Engineer: The target is a winged helix-turn-helix DNA-binding protein from Brevibacterium, and the binder is a nanobody.

Target sequence: MTVASQHADRITMARRDAAEWVHRRGDGITRCTEQMSLLRVLAASVNEQWESDWTTKDLATAIGLSEEAVKHHLDVLGEQHAVYRFAINPDGQPASVPFTLNRFYPQRANVWGREPWLWR

Starting nanobody: QVQLVETGGGLVQAGGSLRLSCAASGNISSIVAMGWFRQAPGKQRELVAAITSDGITMYADSVKGRFTISRDNTKGSVYLQMNSLKPEDTAVYYCAALVKRSPGLFIAYWGRGTQVTVSS

Here is the predicted structure of the unmutated complex.
């Protein structure tokens, strides 16, 4: 098994786990069909750290909504502590800030650096 | 807009102690966590300790039991008591503040850093 193959396997497992998380937790996070669709799209595209690299424009295209509607829904999901964005680079302008799913929902996650806070 | 100023760095012999201080100014009411990161020459910046506005602490494994983070919530100040210092602790220490900008969006602000040098 190559390093590239091991990396692809870990991403596949993360996406499976995130999809199961949406199934298990989603109804507790939101009853909105459009917000649920956003959670599913994000979960299907996470990396190993549960980060999904989308623009709001591309998300809007993917689910058939206006960009303004997507921004509103992401704000609501953020208020529920389900989806975060962390702009932690002091130089300040990465091309995008990925969306992080909070796999510890309903606990708040602190993703300072790459490790979430785990408060049992 | 948050400004951070570190003080308390210096040269100390192994086994010694230092106390770092960080003062935050500006829009400090939006700060949800503060912490200390360090960067040794040729290494990546790493989290040392963090404390949330409600008092939850986190430490890197390498400093647990030796370093203590504390915060004065009324002044926006954070402190790092560093005991039993080792040459491996030699680094520039940066204060950081995590600011909630909107639902689900967090921005980190960084200080200039203060040098800590531990001689053997």
């Amino acid at each position: 098994m190559t390093v590239a193959s091991q990396h692809a396997d870990r991403i596949t497992m993360a996406r499976r786990d995130a999809a199961e998380w949406v199934h298990r937790r989603g109804d507790g996070i939101t009853r909105c069909t459009e917000q649920m669709s956003l959670l599913r799209v994000l979960a299907a595209s996470v990396n190993e750290q549960w980060e999904s690299d989308w623009t709001t424009k591309d998300l809007a295209t993917a689910i058939g909504l206006s960009e303004e509607a997507v921004k509103h829904h992401l704000d609501v999901l953020g208020e529920q502590h389900a989806v975060y964005r962390f702009a932690i680079n002091p130089d300040g302008q990465p091309a995008s800030v990925p969306f992080t799913l909070n796999r510890f929902y309903p606990q708040r996650a602190n993703v300072w650096g790459r490790e979430p806070w785990l408060w049992r | 807009q948050v400004q951070l100023v570190e003080t308390g760095g210096g040269l100390v012999q192994a086994g010694g102690s230092l106390r770092l201080s960080c003062a935050a100014s500006g829009n400090i009411s939006s700060i949800v966590a503060m912490g200390w990161f360090r960067q040794a020459p040729g290494k990546q910046r790493e989290l040392v300790a963090a404390i949330t506005s409600d008092g939850i602490t986190m430490y890197a494994d390498s400093v647990k039991g030796r370093f203590t983070i504390s915060r004065d919530n009324t002044k926006g100040s954070v402190y790092l008591q560093m005991n039993s210092l080792k040459p491996e602790d030699t680094a520039v220490y940066y204060c950081a503040a995590l600011v909630k900008r909107s639902p689900g969006l967090f921005i980190a602000y960084w200080g200039r850093g203060t040098q800590v040098t531990v001689s053997s």

Where do they meet?

Analyst: Along a target strand and the neighboring helix and loops. The nanobody's CDR3 loop forms backbone hydrogen bonds with target Arg85 and Ala87, while several binder side chains surround target Trp112. All structures and outcomes here are computed predictions, not measurements. Numbering runs sequentially along each chain, without an antibody scheme.

Engineer: I'm worried Phe106Ile might wreck binding. Should I be?

Analyst: Yes, binding is predicted to worsen sharply. In CDR3, Phe106 rests against target Tyr84 and Phe86 while its backbone bonds to Arg85 and Ala87. With isoleucine, the nanobody cannot be placed reliably, suggesting that this aromatic patch needs a ring.

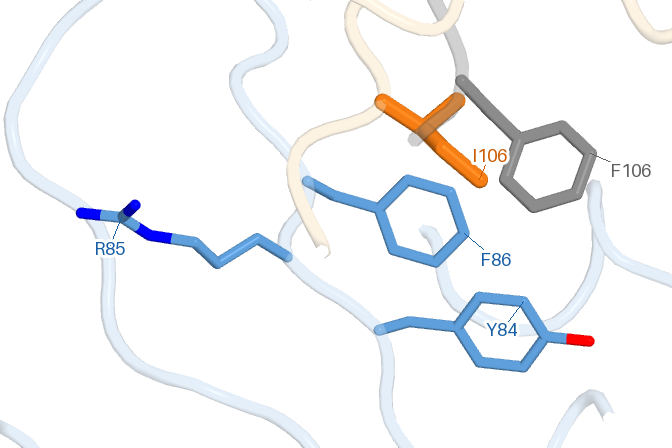
Phe106Ile, with the old side chain gray, the new one orange, and target Tyr84, Arg85 and Phe86 blue. Dashes in these pictures mark polar contacts in a single prediction; a bond that most other predictions lack is treated as absent in the text.

Engineer: Tell me if Ala108Thr compromises binding.

Analyst: It doesn't; predicted binding strengthens, making this the current lead. This CDR3 residue keeps its backbone bond to target Ala87 and trades contact with Ile88 for packing and a hydrogen bond with Trp112, which may explain the gain. Binder Val32 also reaches target Trp119.

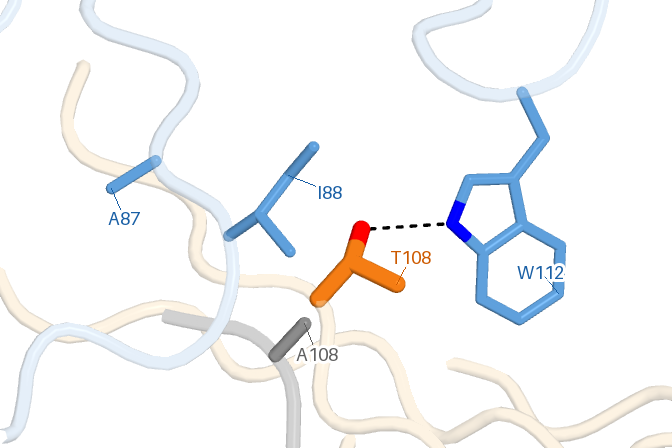
Ala108Thr beside target Ala87, Ile88 and Trp112.

Engineer: What happens to binding if we go with Ala33Ser/Gly35Glu/Ala96Arg?

Analyst: It is predicted to weaken. In CDR1, Ser33 still touches target Trp112 and Glu35 now packs there, but CDR3's Arg96 loses that contact. So do binder Phe37 and Leu98, and Thr108 loses its hydrogen bond to the ring. Long, charged side chains may disrupt the tryptophan's surroundings.

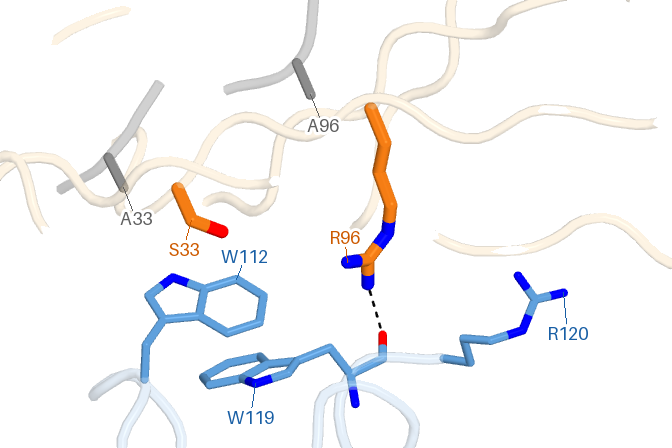
Ala33Ser and Ala96Arg with target Trp112, Trp119 and Arg120.

Engineer: Should I worry about Gly104Lys?

Analyst: Yes, predicted binding is far worse, and no dependable complex emerges. CDR3's Gly104 bonds to the backbone of target Arg85. Glycine may permit a turn or close approach that lysine cannot manage.

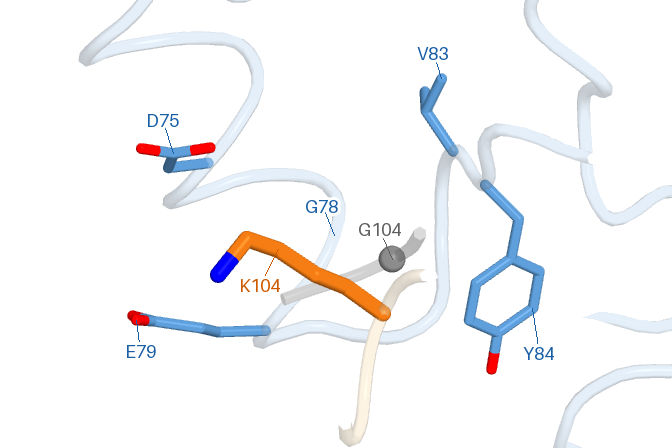
Gly104Lys near target Asp75, Glu79 and Tyr84.

Engineer: Tell me if Gly35Ala/Leu98Arg/Phe106Val compromises binding.

Analyst: Yes, severely in the prediction, which finds no reliable placement. In the current lead, Gly35 grazes target Trp112, and binder Leu98 lies against target Val111 and Trp112. Losing the ring at binder position 106 is again a plausible cause, though the added bulk and charge could contribute.

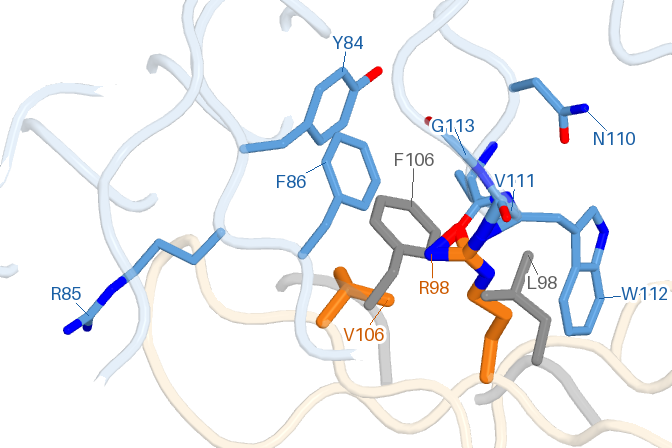
Phe106Val and Leu98Arg with target Tyr84, Phe86, Val111 and Trp112.

Engineer: What happens with Met58Thr/Ile107Val?

Analyst: Nothing really; predicted binding is roughly unchanged, so the current lead stays. The shorter Thr58 in CDR2 only brushes target Trp117, suggesting methionine's contact there adds little. CDR3's Val107 meets target Ala87 and Pro90 just as isoleucine does.

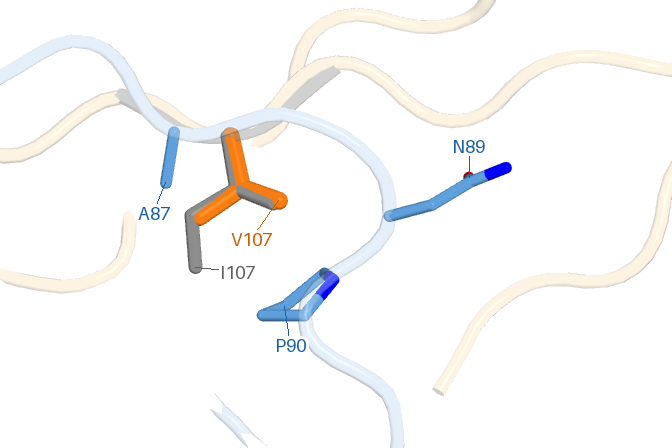
Ile107Val beside target Ala87, Asn89 and Pro90.

Engineer: I'm worried Thr52Leu/Leu98Ala/Phe106Tyr might wreck binding. Should I be?

Analyst: No, it is expected to enhance it, and all three changes carry forward. Binder Tyr106 keeps phenylalanine's contacts and adds target Val111. Binder Ala98 still meets target Val111 and Trp112, while CDR2's Leu52 lets go of target Trp119. The nanobody shifts, bringing its Leu47 and Met58 onto that tryptophan and its Arg45 onto target Pro90.

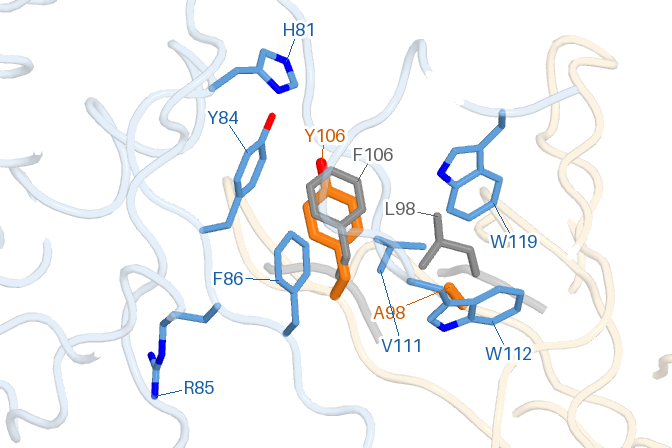
Phe106Tyr and Leu98Ala with target Tyr84, Phe86, Val111 and Trp112.

Engineer: Tell me if Leu52Thr/Tyr106Phe compromises binding.

Analyst: Yes, modelled binding is compromised. Binder Thr52 regains target Trp119, and binder Phe106 keeps tyrosine's partners. But the nanobody moves, and its Arg45 and Leu47 lose their new contacts. At least one of the two replaced residues apparently helps.

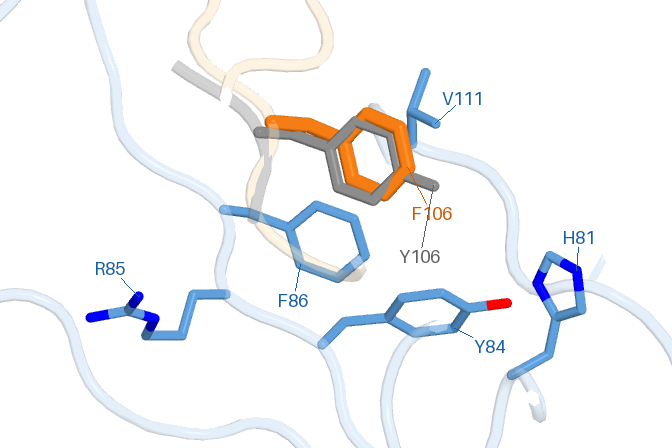
Tyr106Phe among target His81, Tyr84, Phe86 and Val111.

Engineer: What happens if we go with Ala50Phe/Ala96Asp/Thr108Tyr?

Analyst: Predicted binding gets much weaker. CDR2's Phe50 extends from target Trp112 to Trp117 and Trp119, and binder Tyr108 adds packing and hydrogen bonds, but framework Arg45 and Trp110 lose target Pro90. Binder Asp96 also puts a charge against target Trp112. Burying that charge, or crowding the site, may outweigh the added contacts.

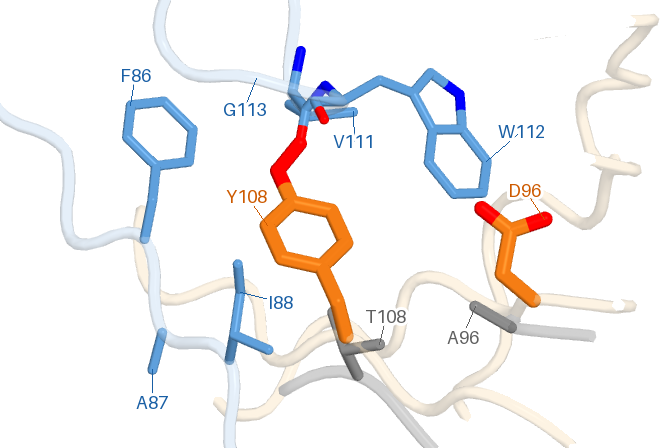
Thr108Tyr and Ala96Asp with target Phe86, Ile88, Val111 and Trp112.

Engineer: Should I worry about Tyr106Phe alone?

Analyst: Yes, binding is predicted to worsen. Both rings touch the same target residues, although the nanobody shifts and its Met58 leaves target Trp119. This isolates a benefit from tyrosine in the current lead, which the ring's own contacts don't explain.

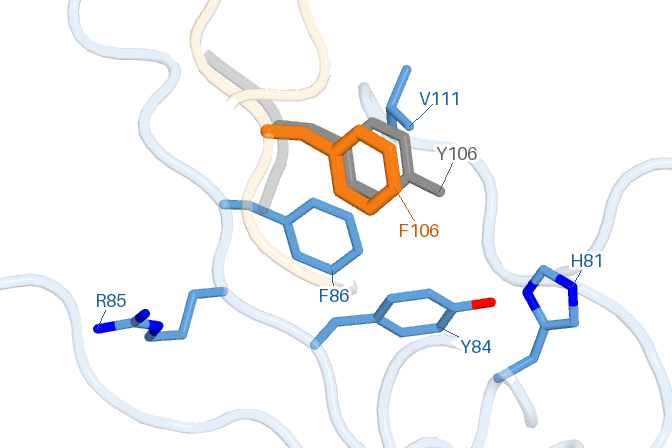
Tyr106Phe beside target His81, Tyr84, Arg85 and Phe86.

Engineer: Tell me if Val32Ile/Leu105Tyr/Tyr106Phe compromises binding.

Analyst: It doesn't; computed binding strengthens, and this becomes the current lead. CDR1's Ile32 gains target Val111, and CDR3's Tyr105 keeps target Arg85 while reaching Val97. Binder Phe106 retains its partners. The nanobody repositions, losing some framework contacts but adding a backbone bond from its Thr108 to target Asn89. Since Tyr106Phe alone hurts, one or both larger side chains probably compensate.

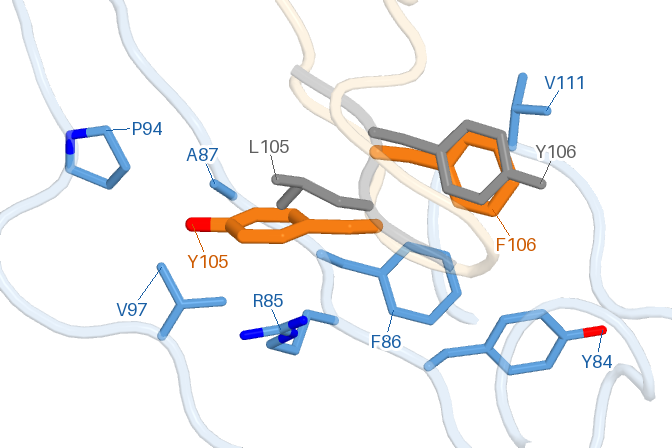
Tyr106Phe and Leu105Tyr with target Arg85, Phe86, Val97 and Val111.

Engineer: What happens to binding with Thr108Ser?

Analyst: It is predicted to stay about the same, so threonine remains. Serine keeps the backbone bonds, gives up packing on target Trp112 and adds a hydrogen bond to target Ala87. Binder Tyr105 loses target Val97. The gain and losses may balance.

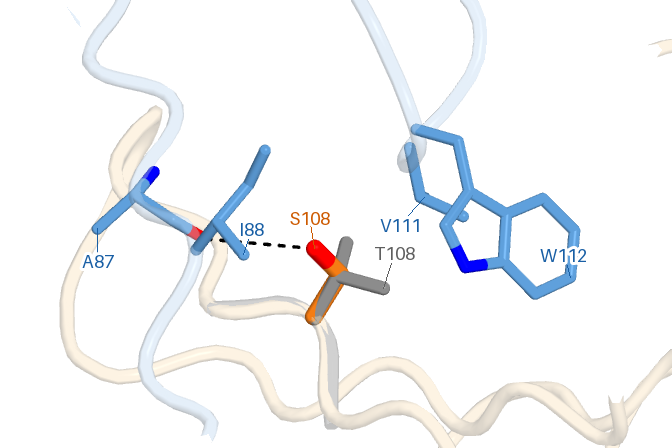
Thr108Ser near target Ala87, Ile88 and Trp112.

Engineer: I'm worried Ala98Leu/Tyr105Leu/Thr108Leu might wreck binding. Should I be?

Analyst: Yes, a large loss is predicted. Binder Leu98 adds target Trp119 and binder Leu108 adds target Phe86, but position 105 no longer reaches target Val97, and the nanobody shifts. Two bulkier residues beside target Trp112 may crowd it, though neither change is isolated.

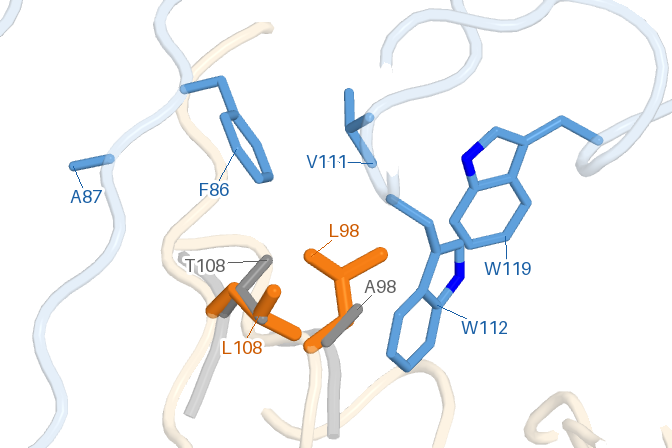
Thr108Leu and Ala98Leu with target Phe86, Trp112 and Trp119.

Engineer: Tell me if Ala96Ile/Pro103Gln/Tyr105Asp compromises binding.

Analyst: Yes, predicted binding falls steeply, with no trustworthy bound arrangement. The three original CDR3 residues touch, in order, target Trp112, the helix at Asp75 and Glu79, and Arg85 with Val97. Extra bulk, lost proline rigidity or the missing ring could each be responsible.

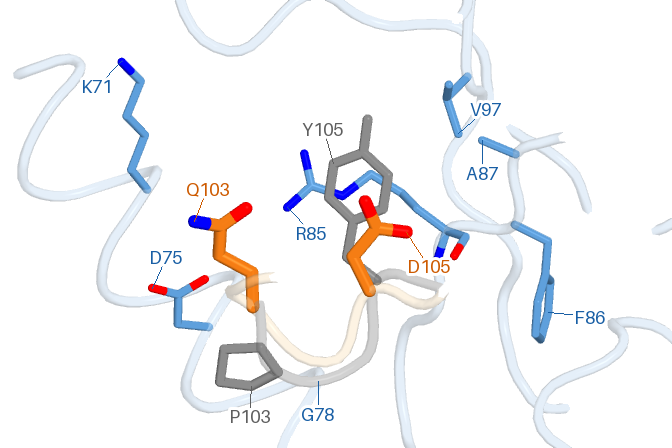
Pro103Gln and Tyr105Asp laid onto the earlier design's pose, near target Asp75, Arg85 and Val97.

Engineer: What happens if we go with Ser102Glu?

Analyst: Modelled binding gets weaker. CDR3's Ser102 only skims target Asp75 and Arg85, whereas glutamate brings a negative charge close to that aspartate, probably causing repulsion. The nanobody shifts, and its Thr108 loses the backbone bond to target Asn89.

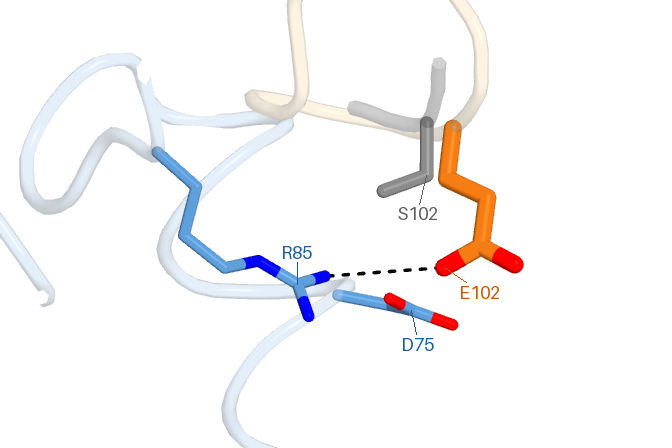
Ser102Glu beside target Asp75 and Arg85.

Engineer: Should I worry about Ile32Leu/Pro103Val/Phe106Tyr?

Analyst: Yes, binding is predicted to worsen greatly. The nanobody moves, its Leu32 nearly loses target Val111, and its Val103 trades target Asp75 for Gly78 while keeping Glu79. Binder Tyr106 retains the ring's contacts and is favorable in an earlier lead, so the other two changes are likelier causes.

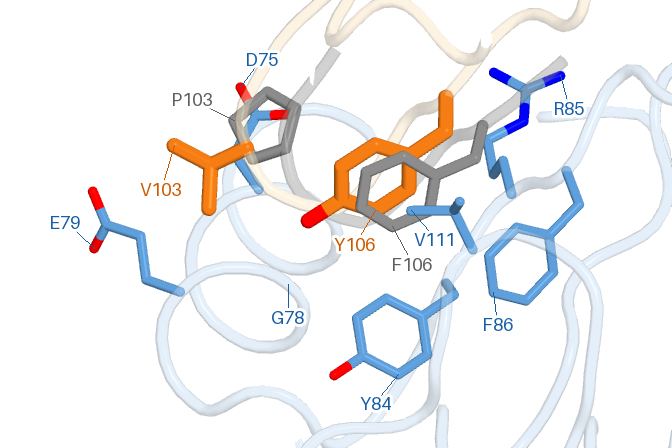
Phe106Tyr and Pro103Val with target Gly78, Glu79, Tyr84 and Phe86.

Engineer: Tell me if Met34Phe/Met58Glu compromises binding.

Analyst: It doesn't; predicted binding strengthens, and both changes are kept. CDR1's Phe34, like methionine, hardly touches target Trp112. Binder Glu58 rests against target Trp119, where Met58 has no stable contact. Binder Ile107 gains target Asn89 as Thr108 loses its bond there. The new packing may help, or Phe34 may act indirectly; their effects aren't separated.

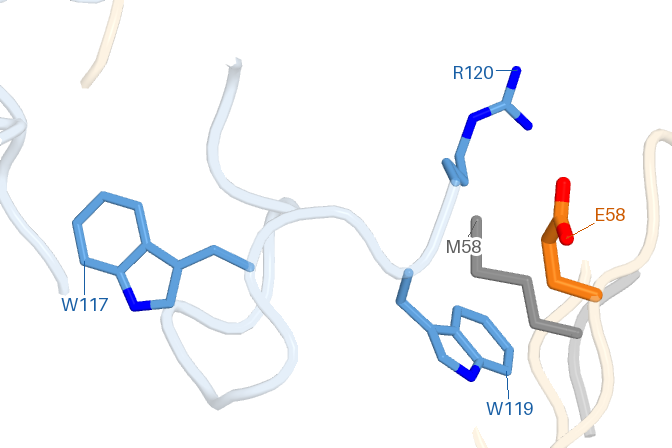
Met58Glu near target Trp117, Trp119 and Arg120.

Engineer: Which design is best overall?

Analyst: That variant, which is predicted to bind far better than the start and has a confidently modelled interface. It carries Val32Ile/Met34Phe/Thr52Leu/Met58Glu/Leu98Ala/Leu105Tyr/Ala108Thr.

Final sequence: QVQLVETGGGLVQAGGSLRLSCAASGNISSIIAFGWFRQAPGKQRELVAAILSDGITEYADSVKGRFTISRDNTKGSVYLQMNSLKPEDTAVYYCAAAVKRSPGYFITYWGRGTQVTVSS

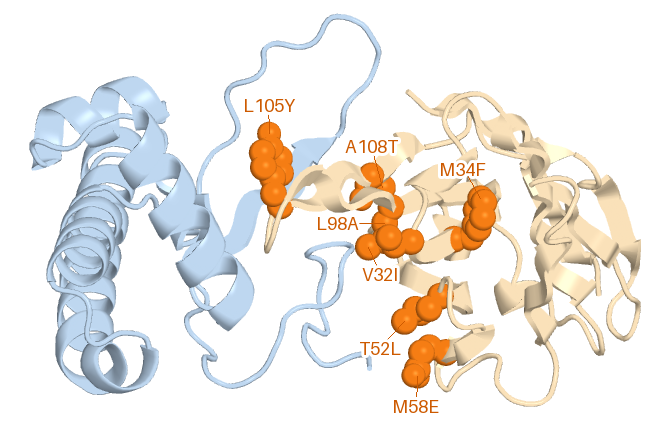
The final complex, with the target pale blue, the binder pale orange and side chains that differ from the start as orange spheres.

Engineer: What does this target want from a binder?

Analyst: The predictions favor a CDR3 whose backbone pairs with target Arg85 and Ala87. On the binder, that goes with glycine at 104 and an aromatic ring at 106 against target Tyr84 and Phe86. Tyrosine wins the one isolated comparison there, though the best design has phenylalanine. Binder position 108 suits a small hydroxyl-bearing residue, threonine or serine.

Combined changes give less direct support for binder Pro103 against the helix, Tyr105 over target Arg85 and Val97, binder alanines at 96 and 98 beside target Trp112, and binder Glu58 against target Trp119. The predictions discourage losing the ring at 106, placing a negative charge near target Asp75, and surrounding target Trp112 with charged or bulky side chains, even when they add contacts.